The binder covered a patch of helix and loop, rich in acidic side chains, on 5-carboxymethyl-2-hydroxymuconate isomerase from Endozoicomonas montiporae. All structures and binding effects described here were computed, and none was measured.

Target sequence: MPHLIIDYSSNLEPHADFNELFESVQGYIEQSSLFPLTGLRCRAFASDHHHITSGDSQYAYVHVNFRIGAGRTVEQLKQSGEAINRLLLDWLEPVNTRGQIICALSFEITQIDSGLSWKHNPVRAHMARH

Starting design, a 90-residue minibinder: SNMTYPQRLQRFQQQMQQLEREFQQALRAAQQFKQEKLQQVRQKRAAGELTAAEAARQVRKITRRNEERVDRIIARYFRRQAEIIRAFLA

The two are predicted to dock like this:
């Protein structure tokens, strides 16, 4: 199931809306049919202690990891990576255009070994009943 | 620590002043972000892209999300304040 896990420098907080990003990722998941929507888990964590490049307080970062199960082809992984990266860049573009802070992006996909993954998803069962 | 009390007090005062400046800057930036989002709703309403009810729902959503953002900014302020006080008292 896909997890979208974000950590970011706390100086990004007043400049971006993480819920807008999560909604756009949900829209991608629904359209692509590559990943189960009922398994989508998005979250973001602020770092209060950070140092980016020179340490100038104008610099910010956001680090994104898309964690998924096995069973996709290399082409499907590249497609999803490119699509999510575009959503991330579009989400950050106003921030970097305004230029009050300059925010760097790092994004990767992590594939989980299916033999070392355990899941319990009562959300899927609840949605099927309702 | 090799610092005298007047030196520790001066460092404490400088750290608190910087924290206050960062806090006020963050609050102003959050307000600016909110106003930009609200202006987008006004533009869509004027262009006929939203009904009055849809615009009102988007305004409520933008307002609530900004309140949550401000709450996180305030929570950070208090965490940093506590760290500065602990360092002064150590």
């Amino acid at each position: 199931m896909p997890h979208l896990i974000i950590d970011y420098s706390s100086n990004l907080e007043p400049h971006a809306d993480f819920n807008e990003l999560f909604e756009s990722v949900q829209g991608y998941i629904e359209q692509s049919s590559l990943f189960p929507l009922t398994g989508l888990r998005c979250r973001a964590f602020a770092s209060d202690h950070h140092h980016i490049t020179s340490g100038d307080s104008q610099y910010a970062y956001v680090h994104v990891n898309f964690r998924i199960g096995a069973g996709r082809t290399v082409e499907q992984l590249k497609q999803s990576g490119e699509a999510i990266n575009r959503l991330l860049l579009d989400w950050l573009e106003p921030v970097n255009t305004r230029g009050q802070i300059i925010c760097a992006l790092s994004f990767e996909i992590t594939q989980i070994d299916s033999g070392l993954s355990w899941k319990h998803n009562p959300v899927r069962a609840h949605m099927a009943r309702h | 620590s090799n610092m005298t009390y007047p030196q520790r007090l001066q460092r404490f005062q400088q750290q608190m002043q910087q924290l206050e400046r960062e806090f006020q800057q963050a609050l102003r930036a959050a307000q600016q972000f909110k106003q930009e989002k609200l202006q987008q709703v006004r533009q869509k309403r004027a262009a006929g892209e939203l009904t009055a009810a849809e615009a009102a729902r988007q305004v409520r959503k933008i307002t609530r999300r900004n309140e949550e953002r401000v709450d996180r900014i305030i929570a950070r302020y208090f965490r940093r304040q506590a760290e500065i006080i602990r360092a002064f008292l150590a």

The binder's first helix lay across target residues Pro14 to Asp17 and reached Glu20, Arg98 and Gln100. Its second helix ran from the target's Glu23 past Glu13 and Ser10 to a loop holding Asp48 and His49. Each mutant was built on the current lead, the best design up to that point, and compared with it.

## Mutant 1: position 76

Histidine was put in place of binder Arg76, a second-helix residue that hydrogen-bonded to target Ser10, formed a salt bridge with Asp48 and packed against both. The mutant scored far below the starting design. It could not be placed reliably on the target. Histidine is shorter and mostly uncharged, so it probably could not serve both partners.

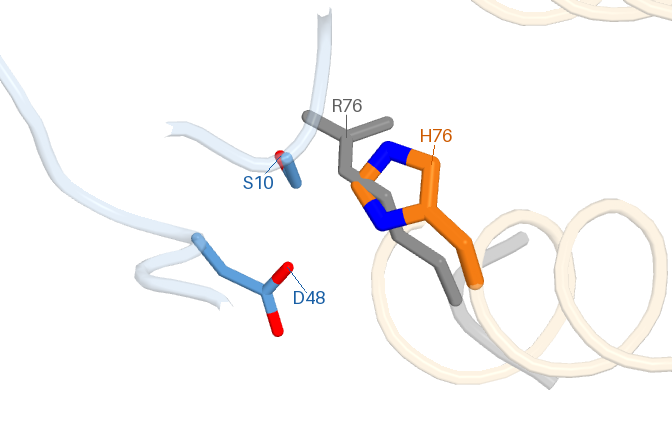
Histidine in place of Arg76 near target Ser10 and Asp48, with the old side chain gray, the new one orange and target residues blue. In every panel, a dashed line is a polar contact in that particular model; some don't hold up in repeat predictions, and the text doesn't count them.

## Mutant 2: position 29

Proline went in place of binder Ala29, which rested against target Pro14 from the first helix. By the score, the result was far inferior to the current lead. No dependable binding arrangement emerged. Proline lacks the backbone hydrogen that a helix needs, and it likely distorted this one where it met the target.

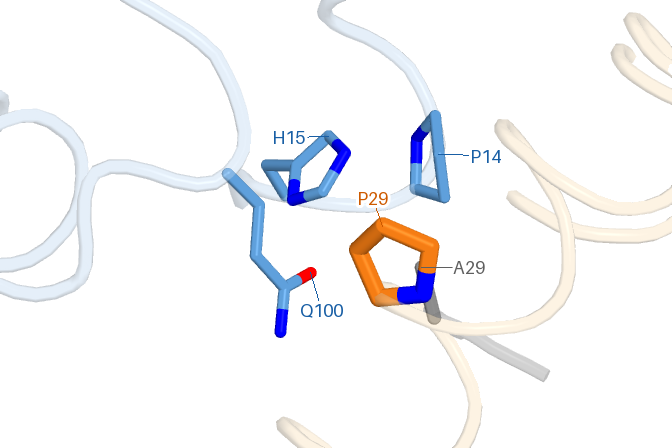
Proline in place of Ala29, laid onto the earlier design's pose, with target Pro14, His15 and Gln100.

## Mutant 3: position 26

This mutant carried serine in place of binder Ala26, a first-helix residue that only grazed target Pro14. It scored level with the current lead, which was kept. Serine made the same faint contact, and its hydroxyl apparently found no partner at this edge of the interface.

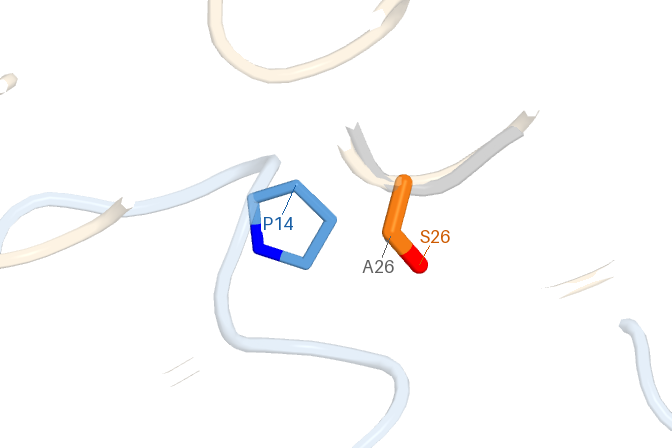
Serine in place of Ala26, beside target Pro14.

## Mutant 4: position 30

Threonine was tried in place of binder Ala30, which sat against target Pro14 in the first helix. The mutant scored below the current lead. Its position on the target was uncertain, leaving no contacts to explain the drop in this sequence background.

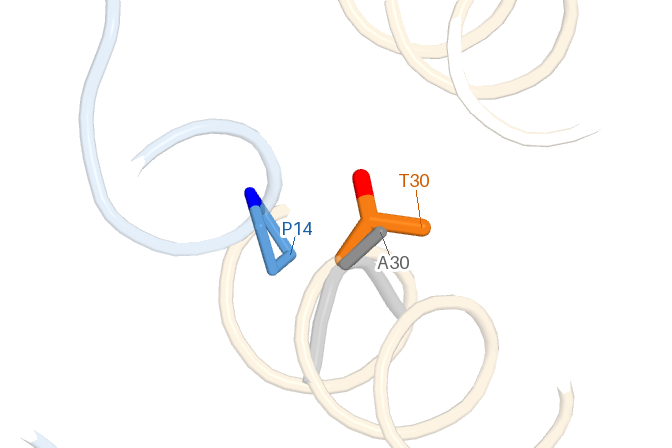
Threonine in place of Ala30, laid onto the earlier design's pose, with target Pro14.

## Mutant 5: positions 5, 14 and 80

The binder received phenylalanine in place of Tyr5, arginine in place of Gln14 and methionine in place of Arg80. The first two sites, in the first helix, had no lasting contact with the target, while Arg80 in the second brushed target His49. The combination was superior by the score and became the current lead.

Binder Phe5 and Arg14 stayed clear of the target, but Met80 packed against its Asp48 and His49. A flexible, nonpolar side chain may have fitted that loop well, although the gain could not be assigned to any single mutation.

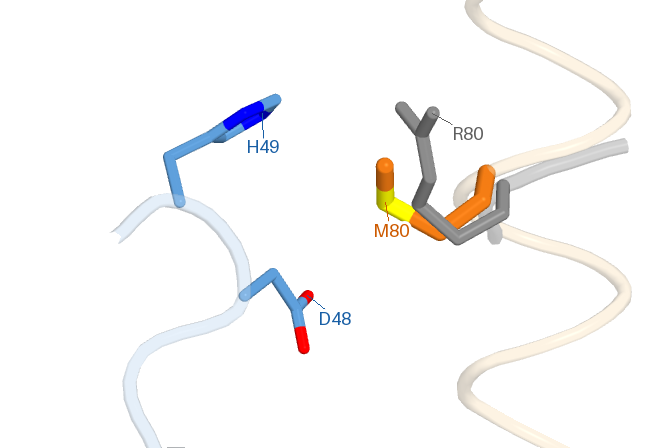
Methionine in place of Arg80, with target Asp48 and His49.

## Mutant 6: position 79

Alanine in place of binder Arg79 removed a second-helix side chain that formed a salt bridge with target Asp48. This mutant scored far below the current lead. The modelled complex had no trustworthy pose. A methyl group offers neither charge nor reach, and the loss suggested that Arg76 alone was not enough to hold the acidic loop.

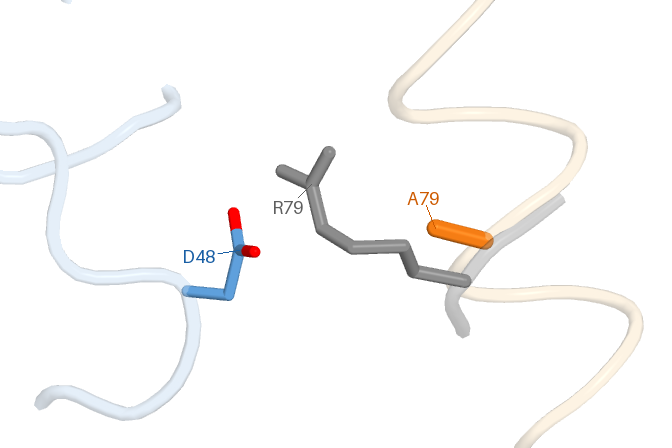
Alanine in place of Arg79, with target Asp48.

## Mutant 7: position 30

Threonine in place of binder Ala30, the residue lying against target Pro14, was now tested alongside Phe5, Arg14 and Met80. It scored above the current lead and was carried forward.

Thr30 kept the packing and added a hydrogen bond to the backbone of Pro14, a plausible source of the gain. Meanwhile, binder Arg69 lost its packing with target Glu13 and Pro14 and its salt bridge to Asp17. The same mutation had lowered the score in mutant 4, so its value seemed to depend on the rest of the binder, for reasons the contacts did not reveal.

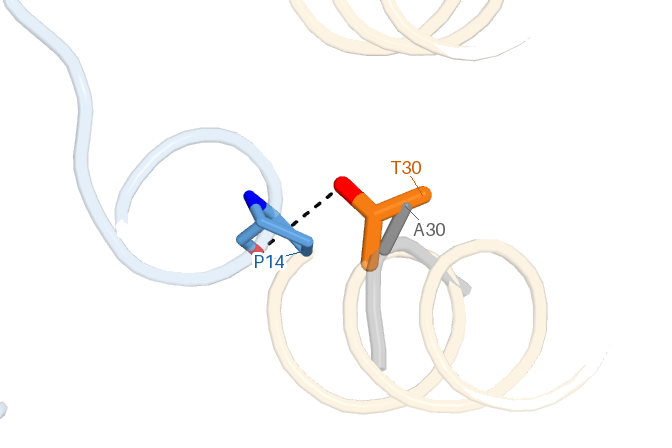
Threonine in place of Ala30, with target Pro14.

## Mutant 8: position 65

Asparagine was put in place of binder Arg65, which reached from the second helix to form salt bridges with target Asp17 and Glu23 and to pack against Asn19. By the score this mutant was superior, and it took over as the current lead.

Asn65 hydrogen-bonded to both Asp17 and Asn19 and nestled against them. Nearby, binder Lys61 regained a salt bridge with target Glu23, Arg69 regained one with Asp17, and Glu68 added a hydrogen bond to Asn19. The compact amide probably gave its neighbours room to pair with the target.

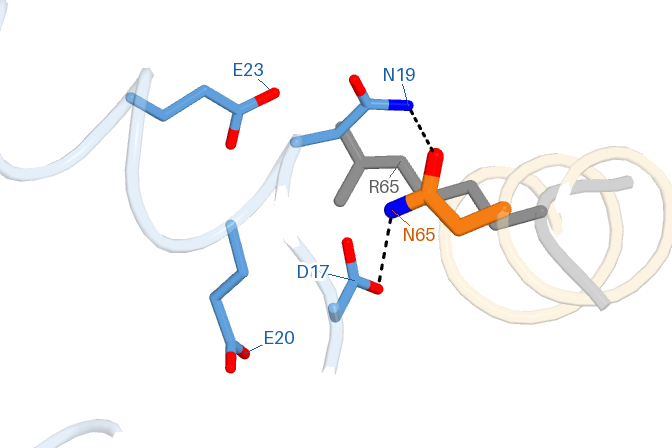
Asparagine in place of Arg65, with target Asp17, Asn19, Glu20 and Glu23.

## Mutant 9: position 80

Here histidine stood in place of binder Met80, which in the current lead packed against target Asp48. The mutant was inferior by the score. His80 made no persistent contact, and binder Glu83 lost its hydrogen bond to target His49. The rigid polar ring likely followed the loop's surface less well than methionine had.

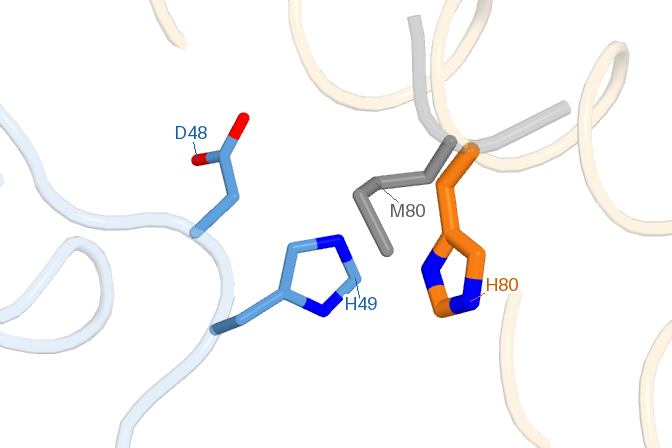
Histidine in place of Met80, with target Asp48 and His49.

## Mutant 10: position 26

Arginine went in place of binder Ala26, still only in light contact with target Pro14. The score was essentially unchanged, and the mutation was not kept. Arg26 hydrogen-bonded to target Ser10, including its backbone, and packed against Asn11 and Pro14, but binder Arg76 no longer packed against Ser10. The new contacts may simply have offset that loss.

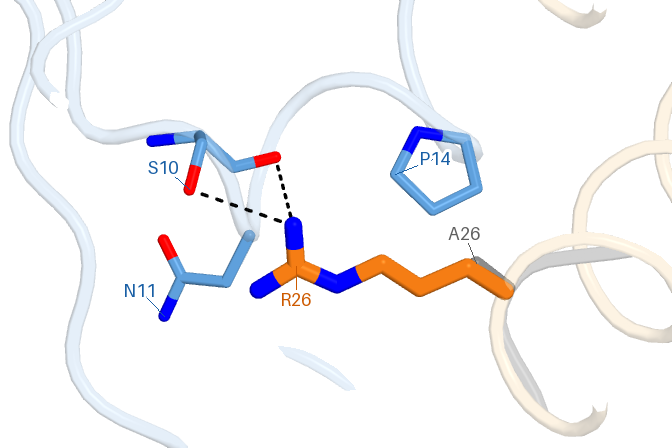
Arginine in place of Ala26, with target Ser10, Asn11 and Pro14.

## Mutant 11: position 76

Tyrosine was tried in place of binder Arg76, the link between target Ser10 and Asp48. It scored below the current lead. The ring still packed against both residues, and binder Ile73 gained contact with target Glu13, but the hydrogen bond and salt bridge were gone. Bulk evidently replaced only part of what arginine supplied.

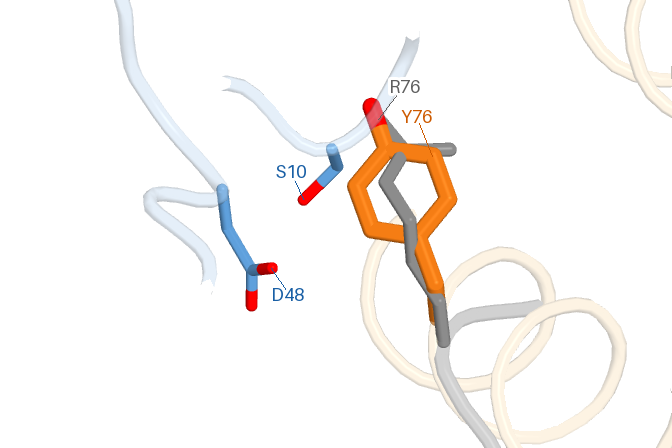
Tyrosine in place of Arg76, with target Ser10 and Asp48.

## Mutant 12: positions 36, 68 and 72

The binder took glutamine in place of Glu36, aspartate in place of Glu68 and threonine in place of Arg72. Glu36 had packed and formed a salt bridge with target Arg98, Arg72 had done likewise with Glu13, and Glu68 had hydrogen-bonded to Asn19. Together the mutations were inferior by the score.

Gln36 hydrogen-bonded to Arg98, Asp68 kept the bond to Asn19, and Thr72 only packed against Glu13. Binder Arg76 also stopped packing against target Asp48. The lost salt bridges were a plausible cause, but this mutant could not separate the effects.

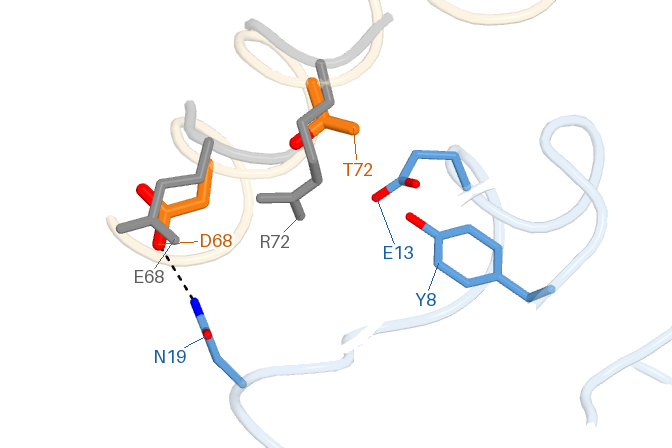
Threonine in place of Arg72 and aspartate in place of Glu68, with target Tyr8, Glu13 and Asn19.

## Mutant 13: position 73

Arginine was put in place of binder Ile73, which lay against target Pro14 from the second helix. The mutant scored far below the current lead. Arg73 nevertheless kept that contact, formed a salt bridge with target Glu13 and hydrogen-bonded to the backbone of Ser10, while binder Arg76 lost its packing there. The contacts did not explain so large a drop. Possibly a charge was costly in a spot suited to a nonpolar side chain, especially between Arg72 and Arg76.

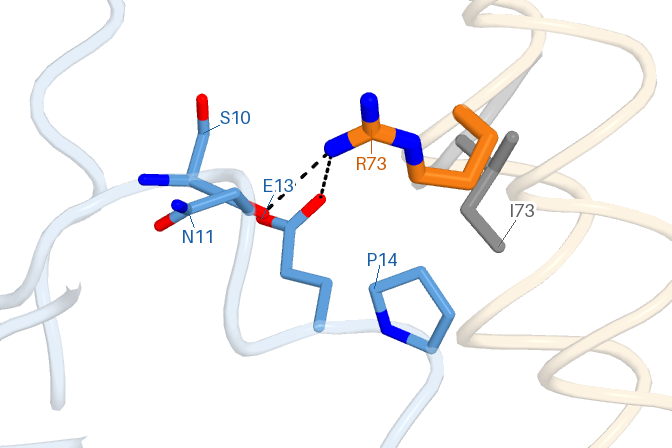
Arginine in place of Ile73, with target Ser10, Asn11, Glu13 and Pro14.

## Mutant 14: position 36

Valine went in place of binder Glu36, the first-helix residue that packed against target Arg98 and paired with its charge. The mutant scored about even with the current lead, which stayed. Val36 hardly reached Arg98, so that salt bridge appeared dispensable. This hinted that the drop in mutant 12 arose at position 68 or 72, though glutamine was never tested alone.

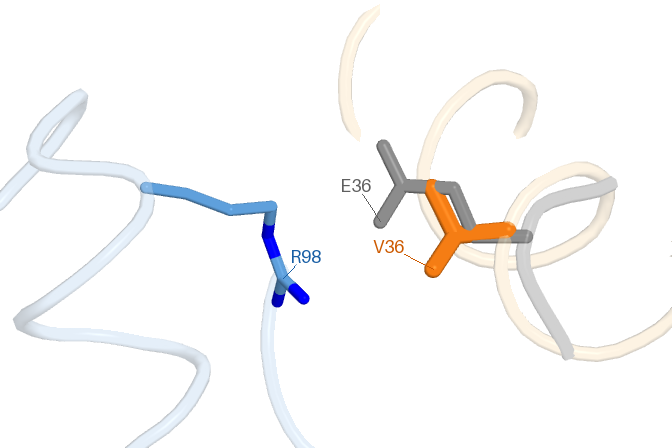
Valine in place of Glu36, with target Arg98.

## Mutant 15: positions 61, 65 and 83

Along the binder's second helix came tyrosine in place of Lys61, aspartate in place of Asn65 and aspartate in place of Glu83. Lys61 had formed a salt bridge with target Glu23, Asn65 had hydrogen-bonded and packed with Asp17 and Asn19, and Glu83 had hydrogen-bonded to His49. By the score, the set was far inferior to the current lead.

No reliable pose was found. Removing a positive charge and adding a negative one opposite acidic residues was probably unfavorable, and the shorter Asp83 may have missed His49. No one mutation could be blamed.

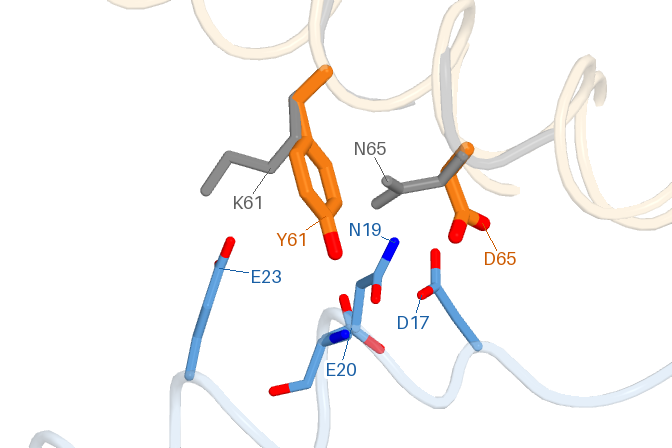
Aspartate in place of Asn65 and tyrosine in place of Lys61, laid onto the earlier design's pose, with target Asp17, Asn19, Glu20 and Glu23.

## Mutant 16: position 76

Asparagine was put in place of binder Arg76, which bonded to and packed against target Ser10 and Asp48. The score fell far below that of the current lead. Asn76 only skimmed the two residues. Like histidine and tyrosine, it lacked arginine's combination of length and positive charge, which this site seemed to need.

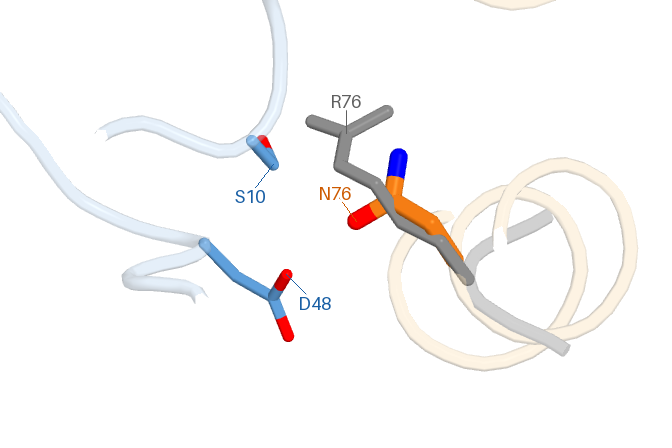
Asparagine in place of Arg76, with target Ser10 and Asp48.

## The resulting design

Mutant 8 was the best design overall and scored far above the start, with a confidently predicted interface. It carried Phe5, Arg14, Thr30, Asn65 and Met80.

Final sequence: SNMTFPQRLQRFQRQMQQLEREFQQALRATQQFKQEKLQQVRQKRAAGELTAAEAARQVRKITRNNEERVDRIIARYFRMQAEIIRAFLA

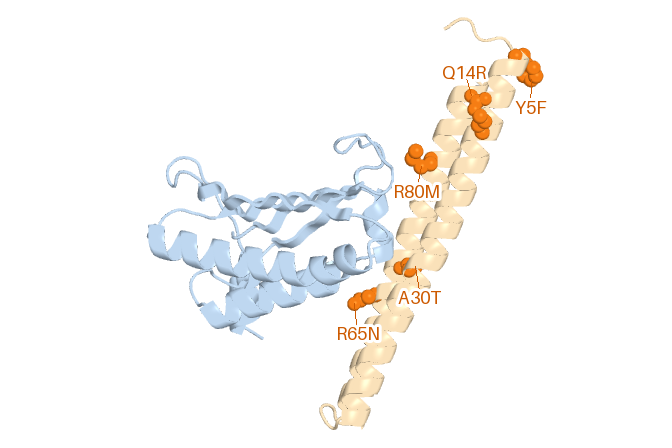
The whole final complex, with the target pale blue, the binder pale orange and the side chains that differ from the start as orange spheres.

## What the target wanted

The predictions favored long, positively charged side chains facing target Asp48: binder Arg76, which also engaged Ser10, and Arg79. Beside them, methionine was preferred to histidine at binder position 80. Against target Pro14 they favored compact side chains, namely binder Ala29, nonpolar Ile73 and, in the improved background only, Thr30. At target Asp17 and Asn19, a short neutral amide at binder position 65 did best, with Lys61 and Arg69 supplying charge nearby.

Binder Phe33 against target His15 to Asp17, Lys37 with Glu20, and Gln32 with Gln100 persisted but were never varied. Lys61, Glu68, Arg72 and Glu83 were changed only in groups, so their individual worth remained open. Positions 26 and 36 tolerated the single mutations tried.

The predictions argued against replacing Arg76 or Arg79, putting proline at position 29 or arginine at 73, and, less certainly, making the second helix more negative opposite the target's acidic residues. Extra contacts alone did not ensure better predicted binding.